Recognition of a DinB-like protein by a nanobody

A surface that mixes charged, polar and hydrophobic groups poses a problem of balance. A binder gains by covering the hydrophobic parts, but each polar group it buries loses water and needs a new partner. The target here, a DinB-like domain-containing protein from Bacteroidota, presents such a surface: its helices and loops set leucines and aromatic rings beside histidines, carboxylates and an arginine.

Target sequence: MDNFIQDFEVLIAAFPSELSAIDTIAFSAKPVPERWSKKEILGHLIDSAMTNYLRFIRAQSEENPQIFYTQDDFCENANYQQSETKQLLDLWLALNKQLLFLFKTLITKSLTMRKCNDLTLAFLMEDYVAHLNHHRQQILS

Starting nanobody (VHH): QLQLVESGGGLVQAGGSMRLSCAASRNVDFNWVGWHRQAPGKQRELVAKIRYDTPSYADSVKGRFTISRDNTKNTVYLQMNSLKVEDTAVYYCAAIRDDNYKLYWGQGTQVTVSS

Modelled complex:
Amino acid sequence: MDNFIQDFEVLIAAFPSELSAIDTIAFSAKPVPERWSKKEILGHLIDSAMTNYLRFIRAQSEENPQIFYTQDDFCENANYQQSETKQLLDLWLALNKQLLFLFKTLITKSLTMRKCNDLTLAFLMEDYVAHLNHHRQQILS
Amino acid sequence: QLQLVESGGGLVQAGGSMRLSCAASRNVDFNWVGWHRQAPGKQRELVAKIRYDTPSYADSVKGRFTISRDNTKNTVYLQMNSLKVEDTAVYYCAAIRDDNYKLYWGQGTQVTVSS
Repeated sequence: MDNFIQDFEVLIAAFPSELSAIDTIAFSAKPVPERWSKKEILGHLIDSAMTNYLRFIRAQSEENPQIFYTQDDFCENANYQQSETKQLLDLWLALNKQLLFLFKTLITKSLTMRKCNDLTLAFLMEDYVAHLNHHRQQILS
Repeated sequence: QLQLVESGGGLVQAGGSMRLSCAASRNVDFNWVGWHRQAPGKQRELVAKIRYDTPSYADSVKGRFTISRDNTKNTVYLQMNSLKVEDTAVYYCAAIRDDNYKLYWGQGTQVTVSS
């Protein structure tokens, strides 16, 4: 089993409790108007999960699809700062549980050498988990 | 327009050292930076990458090459030690801005290791 799959399992199991332990005022506080709050970073992780889910689905049928998003626009337009924290956490958890299942499916089907954005799905799966862990550390600090 | 500019390539004797640099034309955060190489008649291969301060290396260069980042200069380096003739290739810097996975490439710099 690849190390990133195990890391992903650990993240999914641990992060909800870690997030629930953060003081509500601190979670929603913006350091300055131009920077994301911890809550908005959680929102960004939801956007990342949804966009990458589409990448891993479409790349199974399409040859090297090009799928991009504008993370600042997504965060602003989704209005995460005013959303209910429990709703965001439930959505993040559901999306990532399904992504973990999809990663294992792609490995079992031997589809990880297919490409999206000129990168293999194997690379994208590893980088997805690295990106998630990066922001987890940012939220918990 | 965002561009990556490599520098530091050239001719070096086997056993020698060389340092490659990759600088971005704009001050943006790259979440992933890697060095690839392409020897004549070979496919392009990843030799080193750094993601959120975590480096990794191809087996063929472990212990000899070191990737590092200087965020104050928006620059990534590849230090190549104990160079072998087999390391002769065009070296390309590649980067990904955020998790959008849009891959940016440099123009390449030639590294030639003579015996």

The structures and binding outcomes described here all come from a predictive model, and none has been measured. Residues are numbered sequentially along each chain, without an antibody scheme.

The starting binder engages mainly through CDR3, with further contacts from W32 in CDR1 and from R51 and Y52 in CDR2. Each trial mutates the parent sequence, meaning the best design so far, and is judged against it.

Trial 1. R51→I + Y52→K alters two CDR2 residues: an arginine salt-bridged to target D127, and a tyrosine lying against target A130, H131 and H134. The pair is computed to be unfavorable and is dropped. The model cannot place this variant reliably, so no new contacts are available to explain the loss.

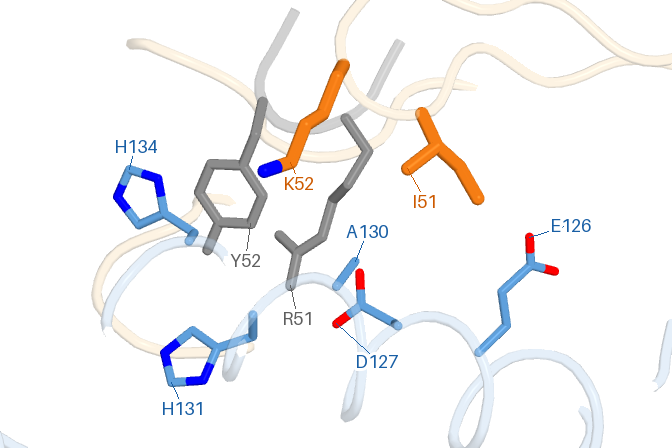
R51→I + Y52→K, with old side chains in gray, new ones in orange, and target E126, D127, A130, H131 and H134 in blue. Throughout, dashed lines are the polar contacts of just the one model drawn; some don't hold up in repeat predictions, and the text doesn't count them.

Trial 2. Y52→R + D98→R replaces the same tyrosine and a CDR3 aspartate that touches target Q71. The variant is predicted to bind more weakly, and the parent sequence stands. Its pose is uncertain; loss of the ring is a possible cause shared with trial 1.

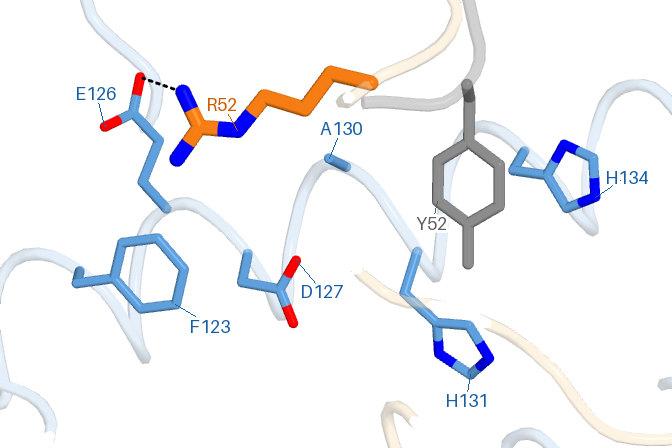
Y52→R near target D127, A130, H131 and H134.

Trial 3. N100→S shortens a CDR3 residue that rests on target F68 and Y69 and hydrogen-bonds to R55, N117 and the backbone of Y69. Predicted binding is essentially unchanged, and N100 stays. Serine keeps only a backbone hydrogen bond to target R55, suggesting that the asparagine's other contacts add little net benefit.

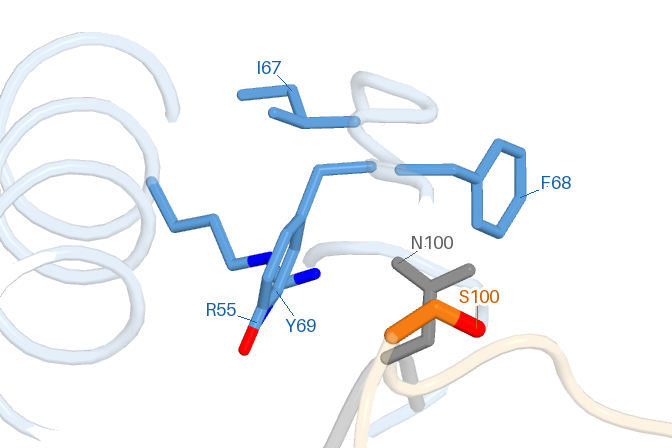
N100→S beside target R55, I67, F68 and Y69.

Trial 4. Y52→M + D99→G removes the CDR2 ring along with a CDR3 carboxylate. D99 hydrogen-bonds to target S48 and Y69, touches H131, and bonds to R55 through its backbone. The combination is computed to be unfavorable and is discarded. No dependable pose emerges, though lost side-chain contacts and a more flexible loop could both contribute.

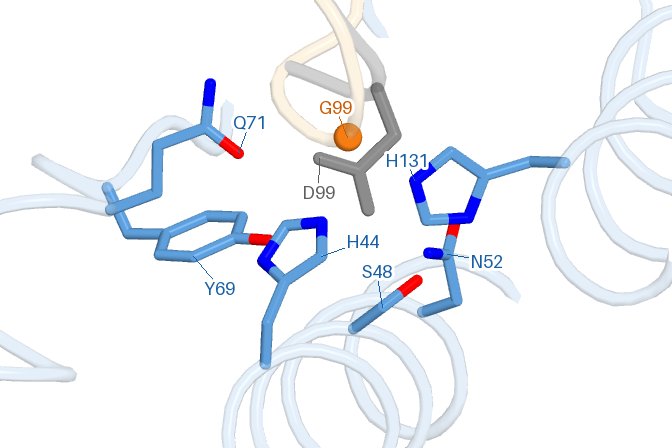
D99→G among target S48, N52, Y69 and H131.

Trial 5. N31→S + K102→R changes a CDR1 residue with no lasting target contact and a CDR3 lysine that leans on target F68. Predicted to bind more tightly, this variant becomes the parent sequence. R102 still meets F68, S31 stays free of the target, and binder D29 gains contacts with target H134 and Q138. A flat guanidinium may suit the aromatic ring, but either mutation could be responsible.

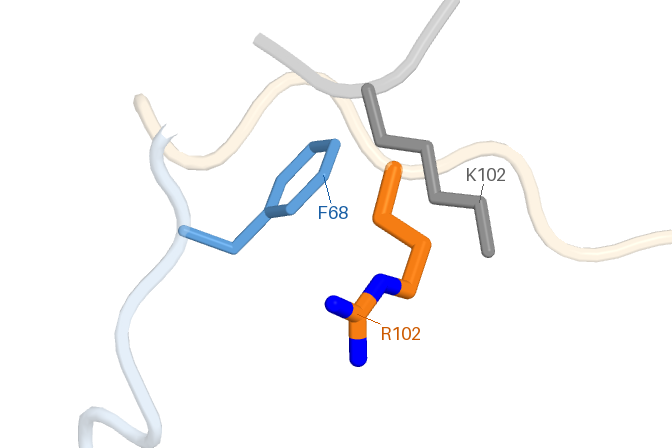
K102→R next to target F68.

Trial 6. Y101→N replaces a CDR3 tyrosine that nestles among target R55, L119, L124 and D127 and hydrogen-bonds to D127. The mutation is computed to be unfavorable, so tyrosine remains. The variant has no reliable pose. A short amide probably cannot both cover the hydrophobic surface and reach the carboxylate.

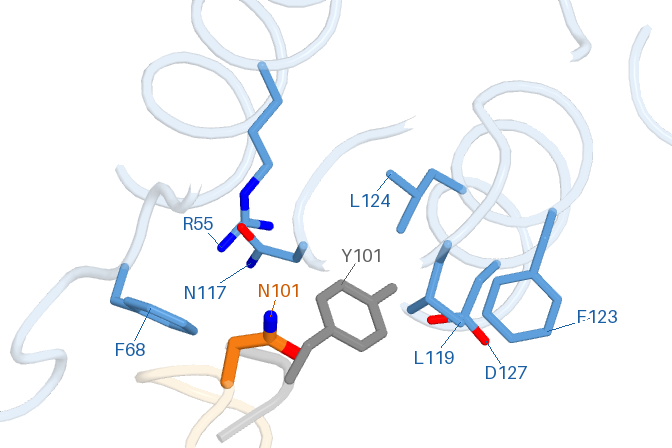
Y101→N laid onto the earlier design's pose, with target R55, L119, L124 and D127.

Trial 7. R97→E reverses the charge of a CDR3 residue that forms a salt bridge with target D72. The reversal is computed to be favorable and is carried forward. E97 has no persistent partner on the target, and binder D29 loses its recent contacts. However, binder D98 gains a backbone hydrogen bond to target Q71, and binder D99 a salt bridge to target R55. The benefit may therefore be indirect, arising from how the loop sits.

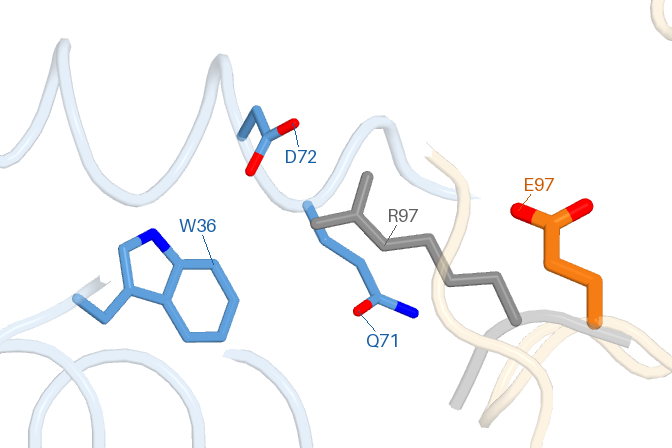
R97→E with target W36, Q71 and D72.

Trial 8. D53→G + D98→M removes two carboxylates. D53 in CDR2 only grazes target H134, while D98 hydrogen-bonds to target H131 and, through its backbone, to Q71. The variant is predicted to bind more tightly, and both mutations are kept. G53 makes no lasting contact, whereas M98 retains the backbone bond and lies against target H131 and H134. Binder I96 now meets target L119 and F123, and binder R51 switches from target D127 to E126. Methionine plausibly covers the histidine rings without the cost of dehydrating a charge.

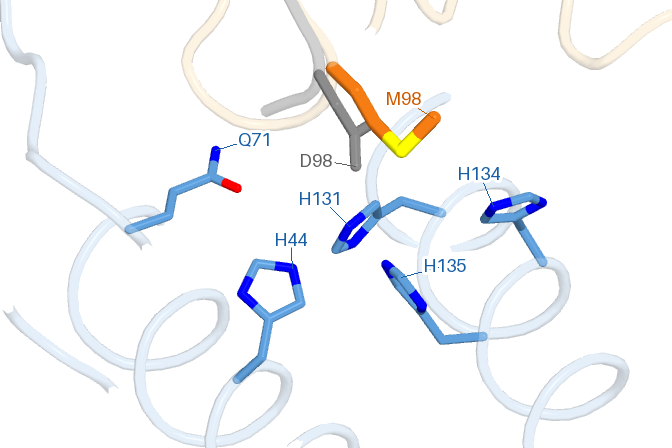
D98→M near target Q71, H131, H134 and H135.

Trial 9. M98→K + Y101→K puts lysines in place of the methionine on the target histidines and the tyrosine bonded to target D127. The computed effect is about neutral, leaving the parent sequence in place. K98 touches target H131 and hydrogen-bonds to H44 and H135, while K101 lies along target L124 and forms a salt bridge with D127. Lysine's hydrocarbon stem and charged tip may partly imitate tyrosine's ring and hydroxyl.

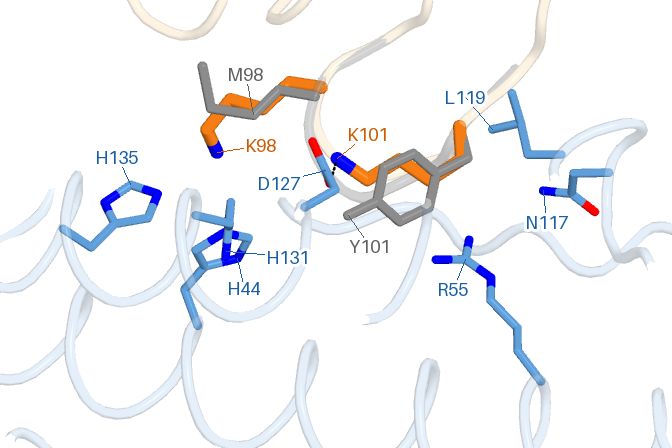
M98→K + Y101→K with target H44, D127, H131 and H135.

Trial 10. M98→D + R102→K restores two starting residues, replacing the methionine on target H131 and H134 and the arginine on target F68. This variant is predicted to bind far more weakly and is set aside. D98 hydrogen-bonds to H131 but no longer covers the histidines, and K102 only brushes F68. Lost packing is the likely cause, although the share of each position is unknown.

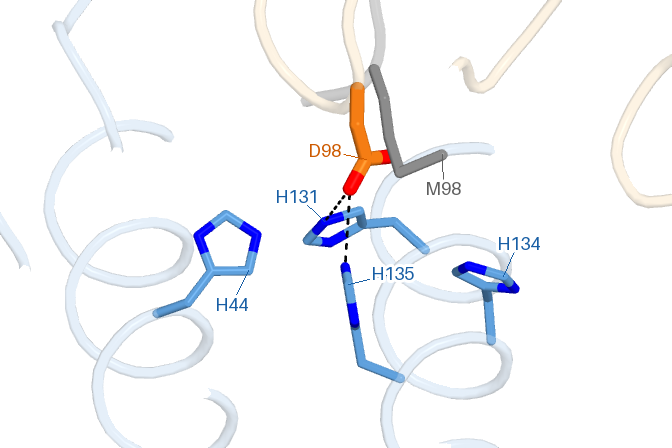
M98→D beside target H44, H131, H134 and H135.

Trial 11. N100→I + Y101→W changes the asparagine on target F68 and Y69 and the tyrosine against target L119 and L124. The pair is computed to be unfavorable and is not kept. I100 loses F68 and the side-chain hydrogen bonds, while W101 keeps the tyrosine's partners and adds target N52, F56 and Y128. Broader contact need not mean better fit: the indole may crowd the site, or isoleucine may leave polar groups unsatisfied.

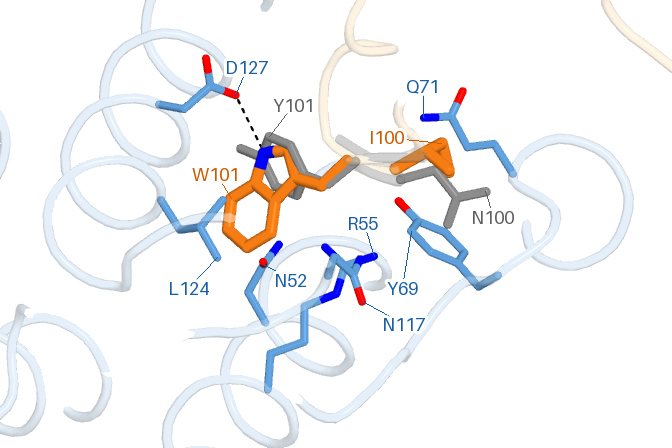
N100→I + Y101→W among target N52, R55, Y69, L124 and D127.

Trial 12. D99→Q + Y101→M replaces that tyrosine and the aspartate now hydrogen-bonded to target S48, N52 and Y69. Much weaker binding is predicted, and the parent sequence holds. Q99 touches only target Q71, M101 only target R55 and D127, and binder M98 leaves the histidines. Losing the hydrogen bonds at both positions appears to loosen the surrounding loop.

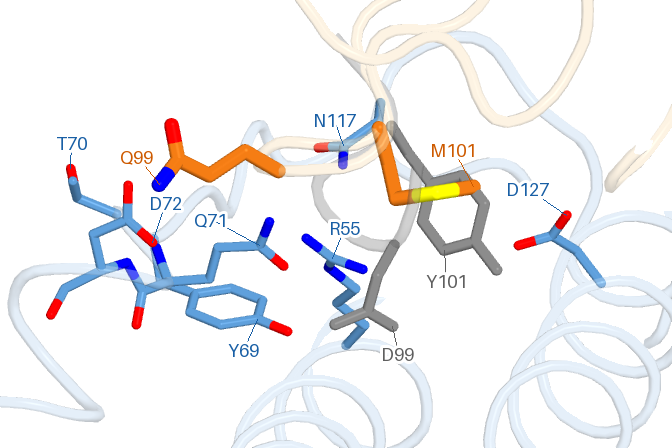
D99→Q + Y101→M with target R55, Y69, Q71 and D127.

Trial 13. Y52→F + Y101→Q takes the hydroxyl from the ring on target A130, H131 and H134, and removes the ring beside the target leucines. The result is computed to be strongly unfavorable, and both tyrosines stay. F52 preserves its contacts, whereas Q101 hydrogen-bonds to target N52, R55 and D127 but abandons the leucines. This points toward lost hydrophobic contact at position 101, without isolating it.

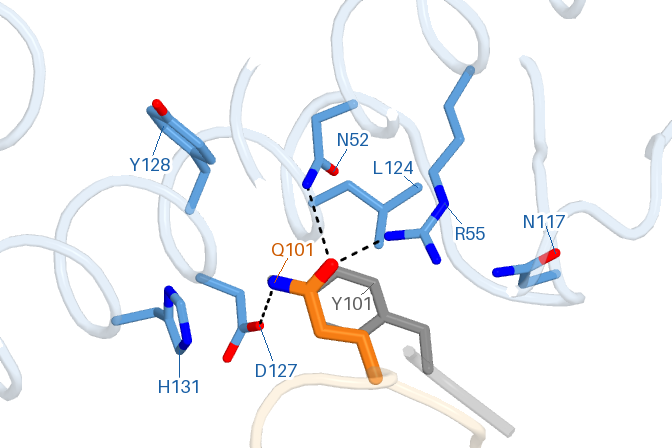
Y101→Q near target N52, R55, L124 and D127.

Trial 14. V33→I enlarges a CDR1 residue that has no regular contact with the target. The variant is predicted to bind more weakly, so valine is retained. I33 also stays off the target, but its neighbor W32 loses target F123, and binder Y101 loses target N117. The added bulk may disturb the support beneath the binding loops.

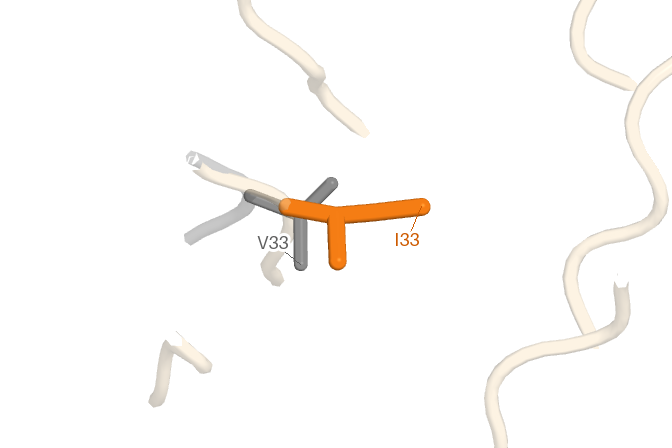
V33→I, with no target residue close enough to be drawn.

Trial 15. Y52→R + Y101→R exchanges the tyrosines on the target's histidines and leucines for arginines. The exchange is computed to be highly unfavorable and is rejected. Without a trustworthy pose, contacts cannot explain the result, but positive charge alone seems a poor substitute for the two rings.

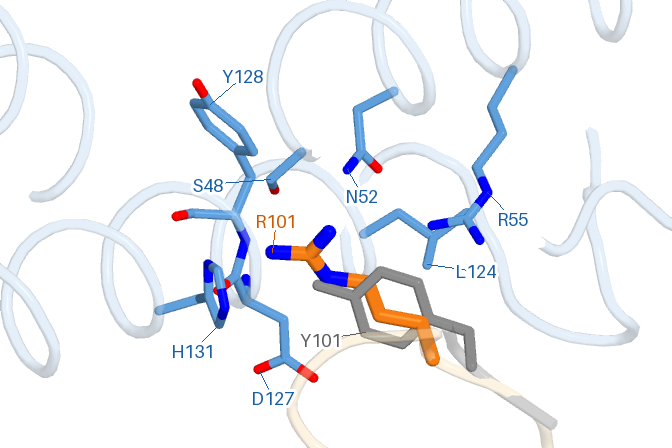
Y101→R with target R55, L124, D127 and Y128.

Trial 16. R51→N + Y52→N replaces the arginine paired with target E126 and the ring on target A130, H131 and H134. The variant is predicted to bind much more weakly and goes no further. Binder N51 scarcely reaches target F123, binder N52 hydrogen-bonds to target D127, and binder I96 loses F123. The new polar contact probably cannot repay the lost packing.

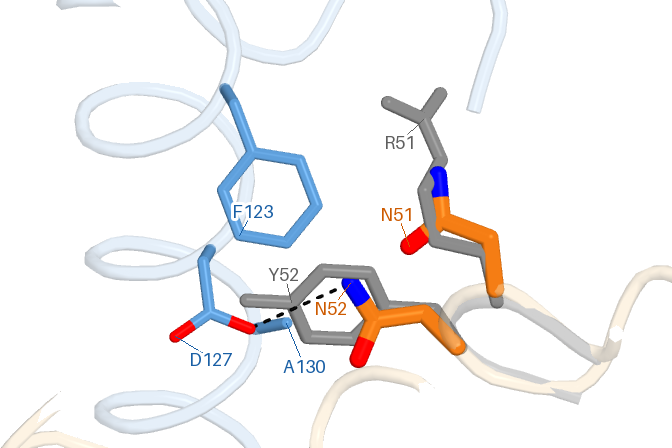
R51→N + Y52→N, the old binder laid onto the new pose, with target F123, D127 and A130.

Trial 17. Y52→T + I96→S shrinks the same ring position and the CDR3 isoleucine resting on target L119 and F123. The pair is computed to be unfavorable, and the parent sequence is unchanged. Neither new residue holds a contact, and binder F30 takes over target A130, H131 and H134. That substitution of one ring for another suggests that this patch suits an aromatic partner.

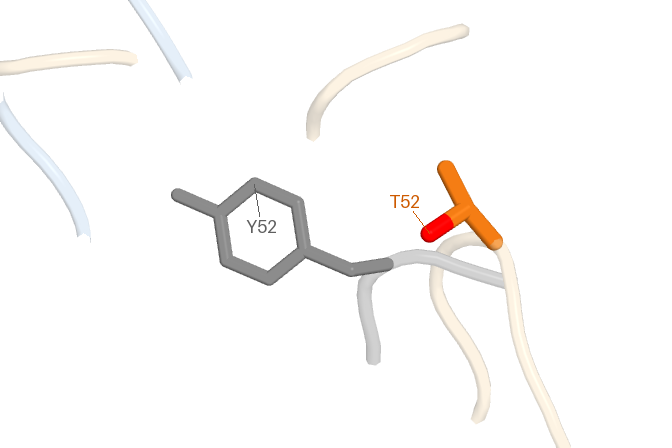
Y52→T, the old binder laid onto the new pose, with no target residue near enough to be drawn.

Trial 18. R51→S + I96→V removes the arginine bridged to target E126 and trims the isoleucine on target L119 and F123. This variant is predicted to bind more tightly and becomes the parent sequence. S51 has no stable contact, while V96 keeps both hydrophobic partners. Binder D99 trades its hydrogen bond to target S48 for bonds to H44 and Q71, and binder M98 gives up target Q71 and H134. The salt bridge appears dispensable here, and smaller side chains may let CDR3 settle differently.

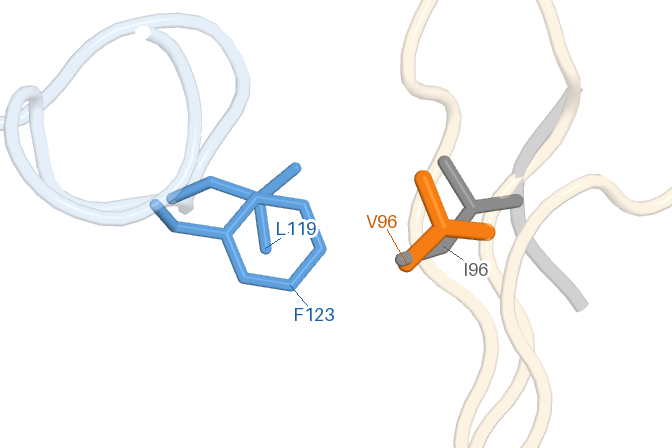
I96→V beside target L119 and F123.

The design from trial 18 is the best overall, carrying N31→S + R51→S + D53→G + I96→V + R97→E + D98→M + K102→R. It is predicted to bind far more tightly than the starting nanobody, and its interface is modelled with confidence.

Final sequence: QLQLVESGGGLVQAGGSMRLSCAASRNVDFSWVGWHRQAPGKQRELVAKISYGTPSYADSVKGRFTISRDNTKNTVYLQMNSLKVEDTAVYYCAAVEMDNYRLYWGQGTQVTVSS

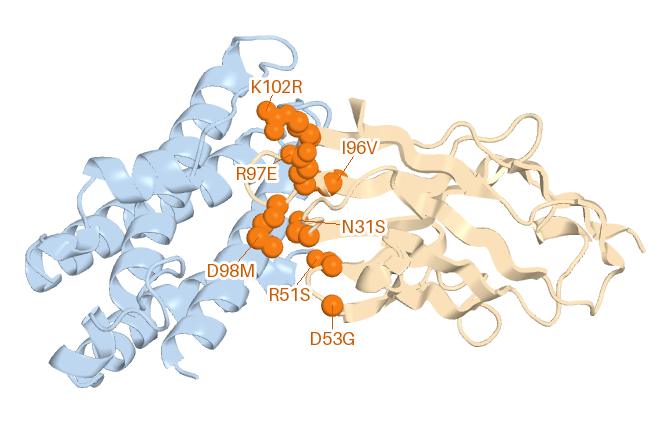
The whole final complex, with the target pale blue, the binder pale orange, and side chains that differ from the start as orange spheres.

Against this target, the predictions favor a binder that sets hydrophobic packing around a polar center. Binder position 52 is best served by an aromatic ring over target A130, H131 and H134. Position 101 calls for a hydrophobic body against target L124 and a hydrogen-bond donor for D127, as tyrosine provides; lysine is tolerated in the company of K98. At the center, binder D99 hydrogen-bonds to target H44, Q71 and H131, while neighboring position 100 accepts asparagine or serine. Around these, the favored design places W32 on target F123, V96 on target L119 and F123, the long chain of M98 on target H131, and R102 on target F68.

The predictions disfavor a short amide at binder position 101 and added bulk at 33. On the evidence of paired mutations, they also disfavor losing the ring at 52, replacing D99, or returning to D98 together with K102. Salt bridges from binder positions 51 and 97 need not be preserved, since designs that give them up are predicted to bind more tightly.